Mutational analysis of a nanobody designed against GABARAPL2

Gamma-aminobutyric acid receptor-associated protein-like 2 (GABARAPL2) is a small ubiquitin-like protein of the ATG8 family, which functions in autophagy. The site considered here spans a β-strand and the helices on either side, a largely hydrophobic surface bordered by charged residues.

Target sequence: MKWMFKEDHSLEHRCVESAKIRNKYPDRVPVIVEKVSGSQIVDIDKRKYLVPSDITVAQFMWIIRKRIQLPSEKAIFLFVDKTVPQSSLTMGQLYEKEKDEDGFLYVAYSGENTFGY

Starting nanobody (VHH) sequence: EVQLVESGGGLVQPGGSLRLSCAASGRSISEFILAWYRQAPGKGRELVAGISMSGRTEYADSVKGRFTISRDNAKNTLYLQMNSLRPEDTAVYYCAAIVLRPGGAPSGFPVIERYWGQGTLVTVSS

Modelled complex:
Amino acid sequence: MKWMFKEDHSLEHRCVESAKIRNKYPDRVPVIVEKVSGSQIVDIDKRKYLVPSDITVAQFMWIIRKRIQLPSEKAIFLFVDKTVPQSSLTMGQLYEKEKDEDGFLYVAYSGENTFGY
Amino acid sequence: EVQLVESGGGLVQPGGSLRLSCAASGRSISEFILAWYRQAPGKGRELVAGISMSGRTEYADSVKGRFTISRDNAKNTLYLQMNSLRPEDTAVYYCAAIVLRPGGAPSGFPVIERYWGQGTLVTVSS
Repeated sequence: MKWMFKEDHSLEHRCVESAKIRNKYPDRVPVIVEKVSGSQIVDIDKRKYLVPSDITVAQFMWIIRKRIQLPSEKAIFLFVDKTVPQSSLTMGQLYEKEKDEDGFLYVAYSGENTFGY
Repeated sequence: EVQLVESGGGLVQPGGSLRLSCAASGRSISEFILAWYRQAPGKGRELVAGISMSGRTEYADSVKGRFTISRDNAKNTLYLQMNSLRPEDTAVYYCAAIVLRPGGAPSGFPVIERYWGQGTLVTVSS
């Protein structure tokens, strides 16, 4: 998947930004959320999120659903490194396990349960 | 800002039942994801159950089938019905309310806010 956040910002700038955020908000993690390319689901209007480390993946998914105003009958799936994370993990656990080299956690979403390639 | 006050904790025998309540004030709970967390002595705080604004629920595997989360938006109250209690359910139980705040935090991020209650102790012991 091509991340627009990485296309728009150099690695150096992303590293500096994530370090600044982690230093200022040590109980939160910086998360980038982007739609999987080609998915028909609604685009999200903001990419960057500051997420409390002790909320779960399930709770984060419910927040994303609300942000994109997804009707309750429509499905959404979250992917980290092309894999659907366990919904019971905390976002802090997921961050430490799967954060990018730039210090952001990258989360893709799709309306279909397709494993990203 | 929302204030959360838990009640209903106490001492109960194994196999017993207990109902926790979380009364909210200041804002309507209809705006929030709501959750119960618990913290046993020497352990980190863990999710027990969550309920979305639309009523979707999630449960920790250890409580699935025994605990039921519910919300009553008209009474501005969150509940946790706990059945078939076990000694390992002994913990301080916390109510939490979670919401995405619109607009600019410092650095331009939308901010997920979380509010906690004070906790209520549940002890399951013979």

All structures and binding outcomes below were computed from models of the complex, and none was measured. Residues are numbered sequentially along each chain, without an antibody numbering scheme.

In the starting model, the nanobody's third complementarity-determining region (CDR3) lay against the target strand running from Lys48 to Pro52, while CDR1 and CDR2 met the helix bearing Trp62 and Ile63. Each variant was made from, and compared with, the best nanobody so far, called the parent sequence.

Variant 1. The mutation I98L replaced a CDR3 isoleucine that only grazed target Ile55, Gln59 and Ile63. It was predicted to be tolerated, with no advantage, and the parent sequence was kept. Leu98 settled against target Ile55, but this small rearrangement of a hydrophobic side chain apparently mattered little on its own.

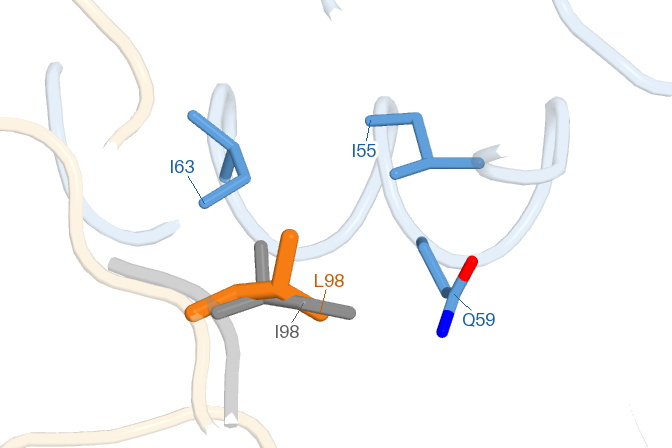
I98L beside target Ile55, Gln59 and Ile63, with the old side chain in gray, the new one in orange and target residues in blue. Here and below, any dashes link polar atoms that lie close in one sampled model; a bond that most other predictions lack is treated as absent in the text.

Variant 2. E58H/I112L altered Glu58 in CDR2, which rested on target Trp62, and Ile112 in CDR3, which nestled among target Val51, Pro52, Ile55, Phe60 and Ile63. The pair came out behind in the prediction and was dropped. His58 touched target Ala58 as well as Trp62, while Leu112 kept the backbone hydrogen bond to target Arg28 but lost Ile55. Leucine may have fitted this hydrophobic patch less well, although the histidine could also have been responsible.

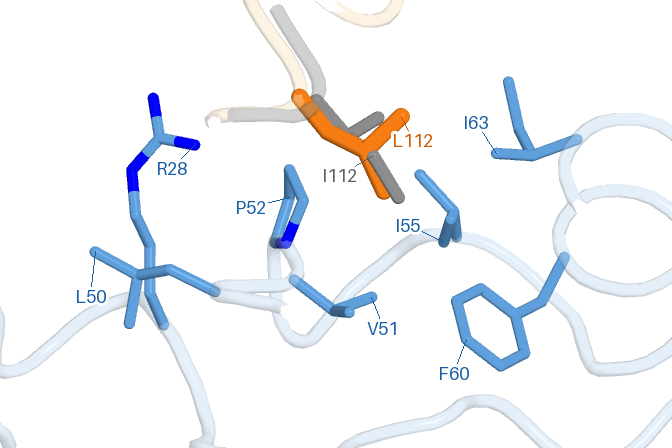
I112L among target Arg28, Val51, Pro52, Ile55, Phe60 and Ile63.

Variant 3. F109G removed a CDR3 aromatic ring that lay against target Ile21, Lys48, Tyr49 and Leu50. Predicted affinity was essentially unchanged, and the mutation was not adopted. Gly109 made no lasting contact with the target, so the contacts alone do not explain the result. Perhaps, in this version of the loop, added backbone freedom offset the lost packing.

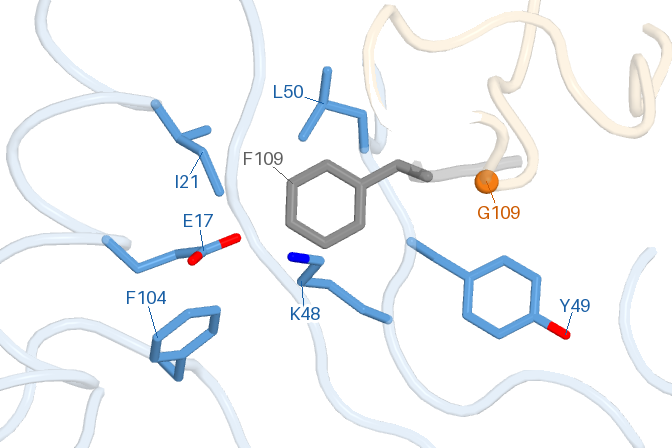
F109G with target Ile21, Lys48, Tyr49 and Leu50.

Variant 4. I98L/L100I combined the earlier mutation of the loosely engaged Ile98 with one at CDR3 Leu100, which touched target Tyr49, Ile63 and Arg67. This variant came out ahead in the prediction and became the parent sequence. Leu98 met target Ile55 and Ile63, Ile100 kept Tyr49 and Ile63, and the contact with Arg67 passed to nanobody Pro110. Since I98L alone had been neutral, the gain presumably required L100I in this setting, possibly because the two side chains fitted together around target Ile63.

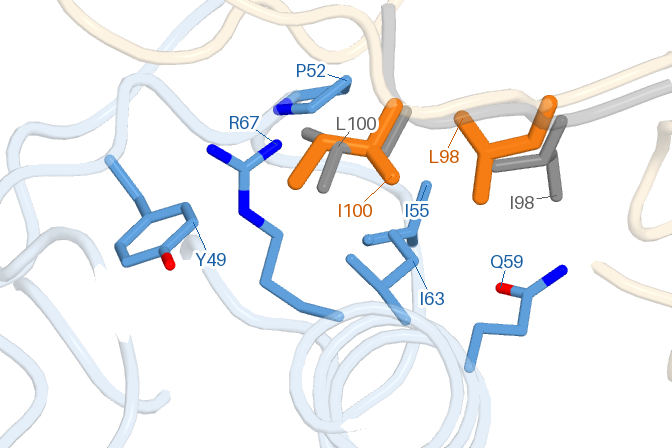
I98L/L100I with target Tyr49, Ile55, Ile63 and Arg67.

Variant 5. I100H put an imidazole ring where isoleucine had contacted target Tyr49 and Ile63. The mutation was expected to reduce affinity and was set aside. His100 retained both partners and formed a hydrogen bond to target Arg67, which lost its contact with nanobody Pro110. The new bond probably did not repay the cost of placing a polar ring against a hydrophobic surface.

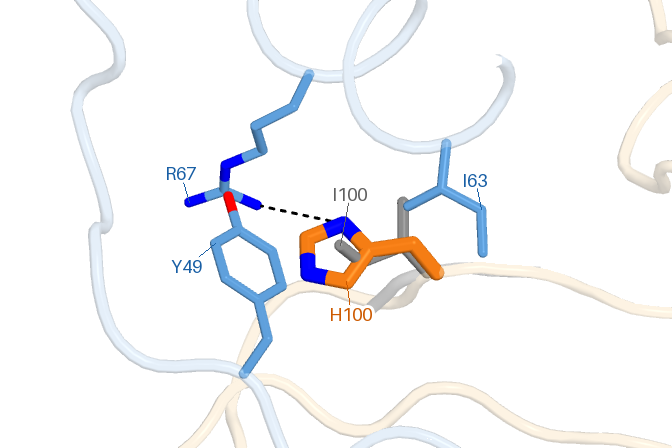
I100H beside target Tyr49, Ile63 and Arg67.

Variant 6. P110G replaced the CDR3 proline that leaned on target Lys46, Tyr49 and Arg67. It was predicted to be advantageous and was carried forward. Gly110 formed main-chain hydrogen bonds with target Lys48 and Leu50, and nanobody Ile112 also paired with the Leu50 backbone. Nanobody Phe109 reached target Phe104, although framework Tyr37 lost its bond to the backbone of target Asp54. Proline lacks an amide hydrogen and restricts the chain, so its removal likely let CDR3 pair with the target strand as in a β-sheet.

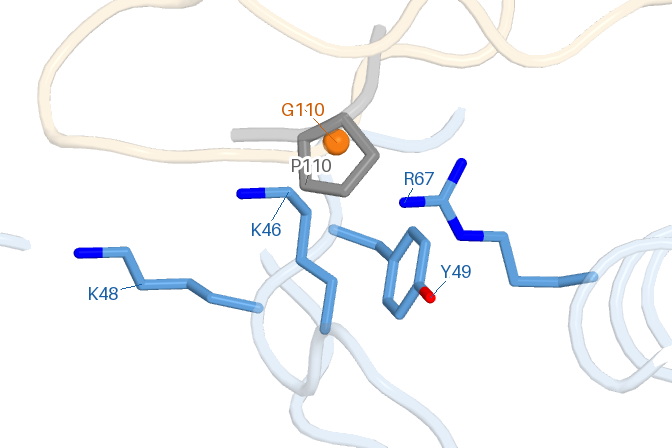
P110G with target Lys46, Lys48, Tyr49 and Arg67.

Variant 7. G108E/I112D introduced acidic residues at CDR3 Gly108, whose backbone bonded to target Lys46, and at Ile112, which occupied the hydrophobic patch around target Val51 and Phe60. The prediction placed this variant behind the parent sequence, which was retained. Glu108 preserved the bond to Lys46. Asp112 gained a salt bridge with target Arg28 and still touched Pro52, but gave up its backbone bonds to Arg28 and Leu50 and its packing with Val51, Phe60 and Ile63. These losses are the likelier cause, though neither mutation was tested alone.

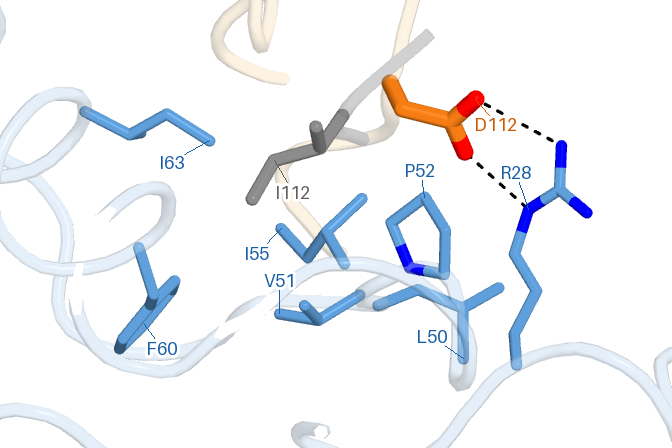
I112D among target Arg28, Leu50, Val51, Pro52, Phe60 and Ile63.

Variant 8. S52R/I112Y enlarged both Ser52 in CDR2, which sat against target Trp62, and Ile112 in its hydrophobic patch. The combination was predicted to be severely damaging and was discarded. The nanobody could not be placed reliably on the target, so no new contacts could be assigned. One or both bulky side chains may have been too large for the space available.

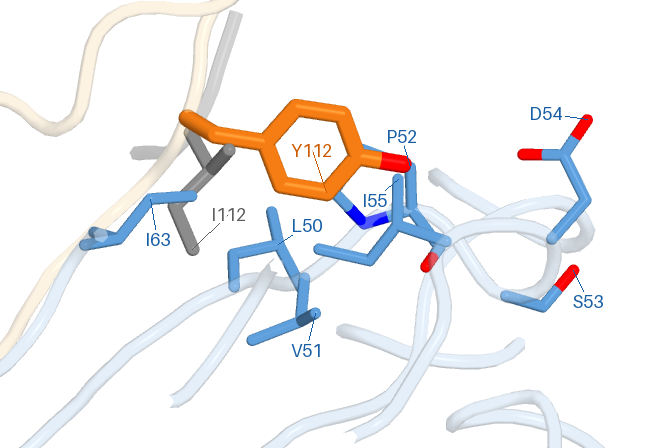
I112Y, with the variant superimposed on the pose of the parent sequence, near target Leu50, Val51, Pro52, Ile55 and Ile63.

Variant 9. I51W/S52M changed neighboring CDR2 residues: Ile51 had only brushed target Trp62, whereas Ser52 lay directly on it. Reduced affinity was expected, and neither mutation was kept. Trp51 had no persistent target contact. Met52 still touched Trp62, but nanobody Glu58 lost that ring, and nanobody Arg56 lost a hydrogen bond to the backbone of target Ser72. The added bulk seems to have disturbed the seating of CDR2.

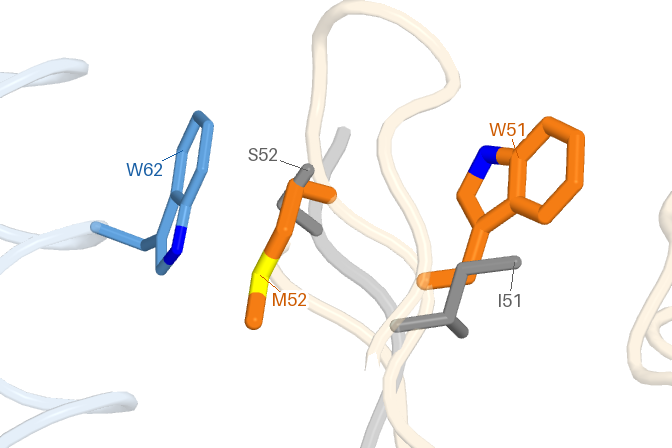
I51W/S52M beside target Trp62.

Variant 10. E31F/T57A replaced Glu31 in CDR1, which had no stable target contact, and Thr57 in CDR2, which lay at the fringe of target Trp62. The variant came out level in the prediction, leaving the parent sequence in place. Neither new residue engaged the target, and nanobody Arg56 ceased to rest on Trp62. Both mutated positions appeared peripheral to the interface.

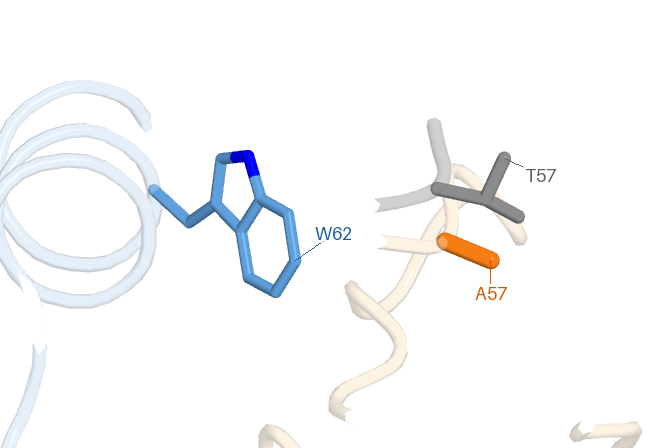
T57A near target Trp62.

Variant 11. E31P/S52F again changed the noncontacting Glu31, this time together with the serine facing target Trp62. It came out far behind in the prediction and was not pursued. Pro31 remained off the target, while Phe52 touched target Ala58, Gln59 and Trp62. These added contacts do not account for the loss. The ring may have wedged the surfaces apart, consistent with the other enlargements of Ser52, or proline may have distorted CDR1.

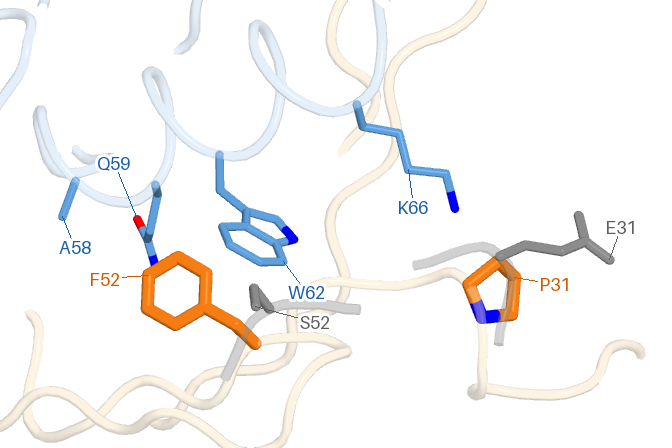
E31P/S52F with target Ala58, Gln59, Trp62 and Lys66.

Variant 12. I51L/G108A altered Ile51, at the margin of target Trp62, and Gly108, whose main chain bonded to target Lys46. The pair was predicted to be tolerated without benefit and was not retained. Both interactions persisted. Nanobody Glu58 gained contact with target Thr56, and the backbones of CDR3 Pro102 and Ala105 bonded to Lys46, while nanobody Pro106 left target Tyr25. These gains and losses may have roughly canceled.

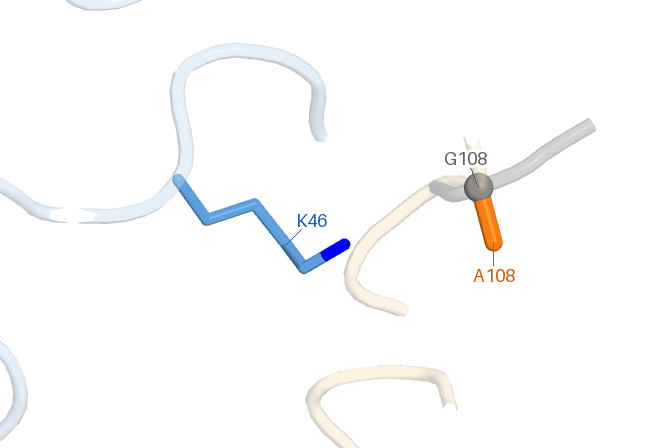
G108A beside target Lys46.

Variant 13. F109D substituted a carboxylate for the ring that now contacted target Glu17, Ile21, Pro30, Lys48, Tyr49, Leu50 and Phe104. The mutation was predicted to be damaging, so phenylalanine stayed. Asp109 formed a salt bridge with Lys48 but lay near the like charge of Glu17 and abandoned the hydrophobic partners. Nanobody Pro106 lost target Tyr25, while framework Tyr37 regained its bond to target Asp54. Repulsion could explain the contrast with F109G, and the ring may also have become more valuable once P110G had reseated the loop.

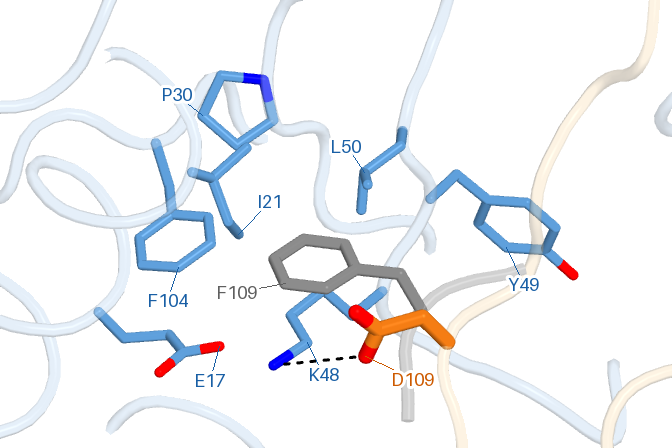
F109D among target Glu17, Ile21, Lys48, Leu50 and Phe104.

Variant 14. S54A/I100L changed Ser54 in CDR2, which scarcely reached target Ser72, and restored leucine in place of Ile100, which by then lay against target Ile63 and Arg67. The pair was expected to enhance affinity, and the variant became the parent sequence. Ala54 made no consistent target contact, and Leu100 met target Tyr49 and Arg67. The contacts offer no clear explanation. Leucine may have suited the loop better after P110G, or alanine may have helped CDR2 indirectly.

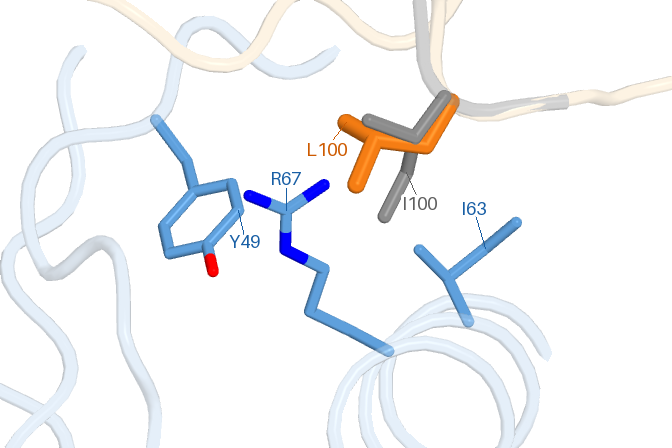
I100L with target Tyr49, Ile63 and Arg67.

Variant 15. E58D/F109S shortened Glu58, which hydrogen-bonded to target Thr56 and touched Trp62, and removed the Phe109 ring from the pocket around target Ile21, Leu50 and Phe104. This variant fell behind in the prediction and was dropped. Asp58 kept Trp62 but lost Thr56, and Ser109 only skimmed target Lys46, Lys48 and Leu50. Nanobody Gly108 gained a backbone bond to Lys46, but nanobody Pro106 withdrew from target Ile21, Tyr25 and Leu50. Either the shorter acid or the loss of CDR3 packing could have been responsible.

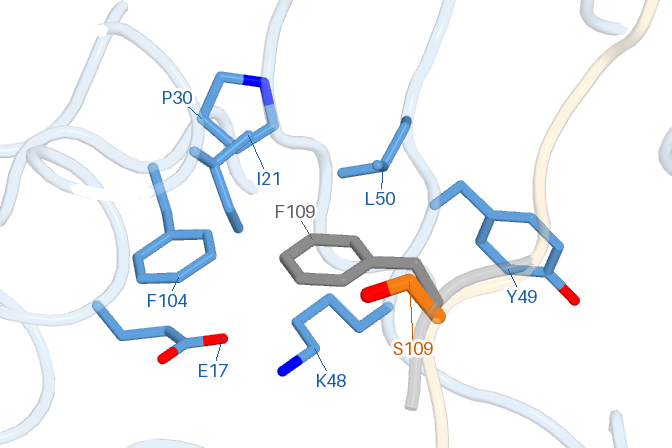
F109S among target Ile21, Lys48, Tyr49, Leu50 and Phe104.

Variant 16. F109Y added a hydroxyl to the ring lying against target Glu17, Ile21, Lys48, Tyr49, Leu50 and Phe104. No appreciable change in affinity was expected, and the parent sequence was kept. Tyr109 hydrogen-bonded to Glu17 and preserved the other contacts except that with Phe104. The polar gain plausibly balanced the lost packing.

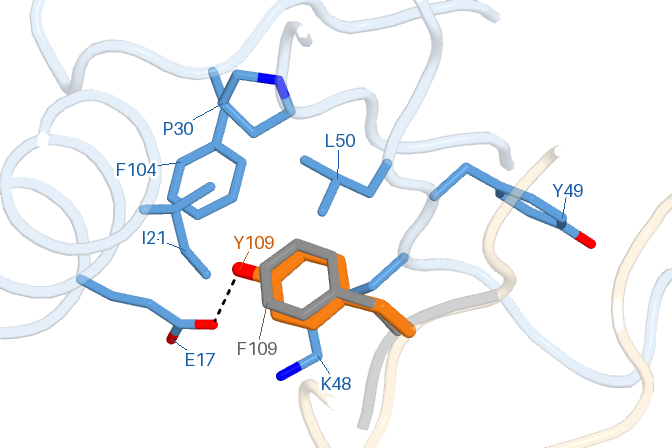
F109Y among target Glu17, Ile21, Lys48, Tyr49, Leu50 and Phe104.

The best design overall was variant 14, which came out far ahead of the starting nanobody in the prediction and had a confidently modeled interface. Because position 100 had returned to leucine, its net mutations were S54A/I98L/P110G.

Final nanobody sequence: EVQLVESGGGLVQPGGSLRLSCAASGRSISEFILAWYRQAPGKGRELVAGISMAGRTEYADSVKGRFTISRDNAKNTLYLQMNSLRPEDTAVYYCAALVLRPGGAPSGFGVIERYWGQGTLVTVSS

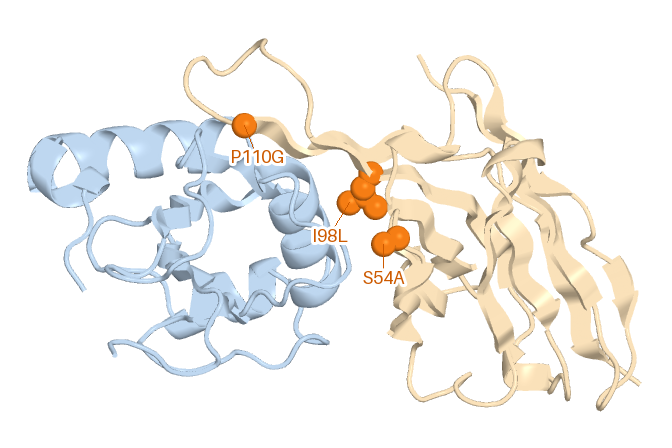
The whole final complex, with the target in pale blue, the nanobody in pale orange and the side chains that differ from the start as orange spheres.

For this target, the predictions favored a CDR3 that paired its backbone with the target strand at Lys48 and Leu50 while presenting hydrophobic side chains on either side. Glycine was preferred to proline at nanobody position 110, the only gain traced to a single mutation. Isoleucine at 112 suited the patch formed by target Val51, Pro52, Phe60 and Ile63; variants with leucine, aspartate or tyrosine all fell behind, though each carried a second mutation. With Gly110 present, phenylalanine or tyrosine was favored at 109. Aliphatic residues served at 98 and 100, where the choice between leucine and isoleucine appeared to depend on context.

In CDR2, the predictions favored keeping the small Ser52 against target Trp62 and Glu58 within reach of target Thr56, again on the evidence of paired mutations. They argued against bulk at nanobody position 52, histidine at 100 and aspartate at 109 or 112. Variants that traded hydrophobic packing for a salt bridge at the rim of this site came out behind in the prediction.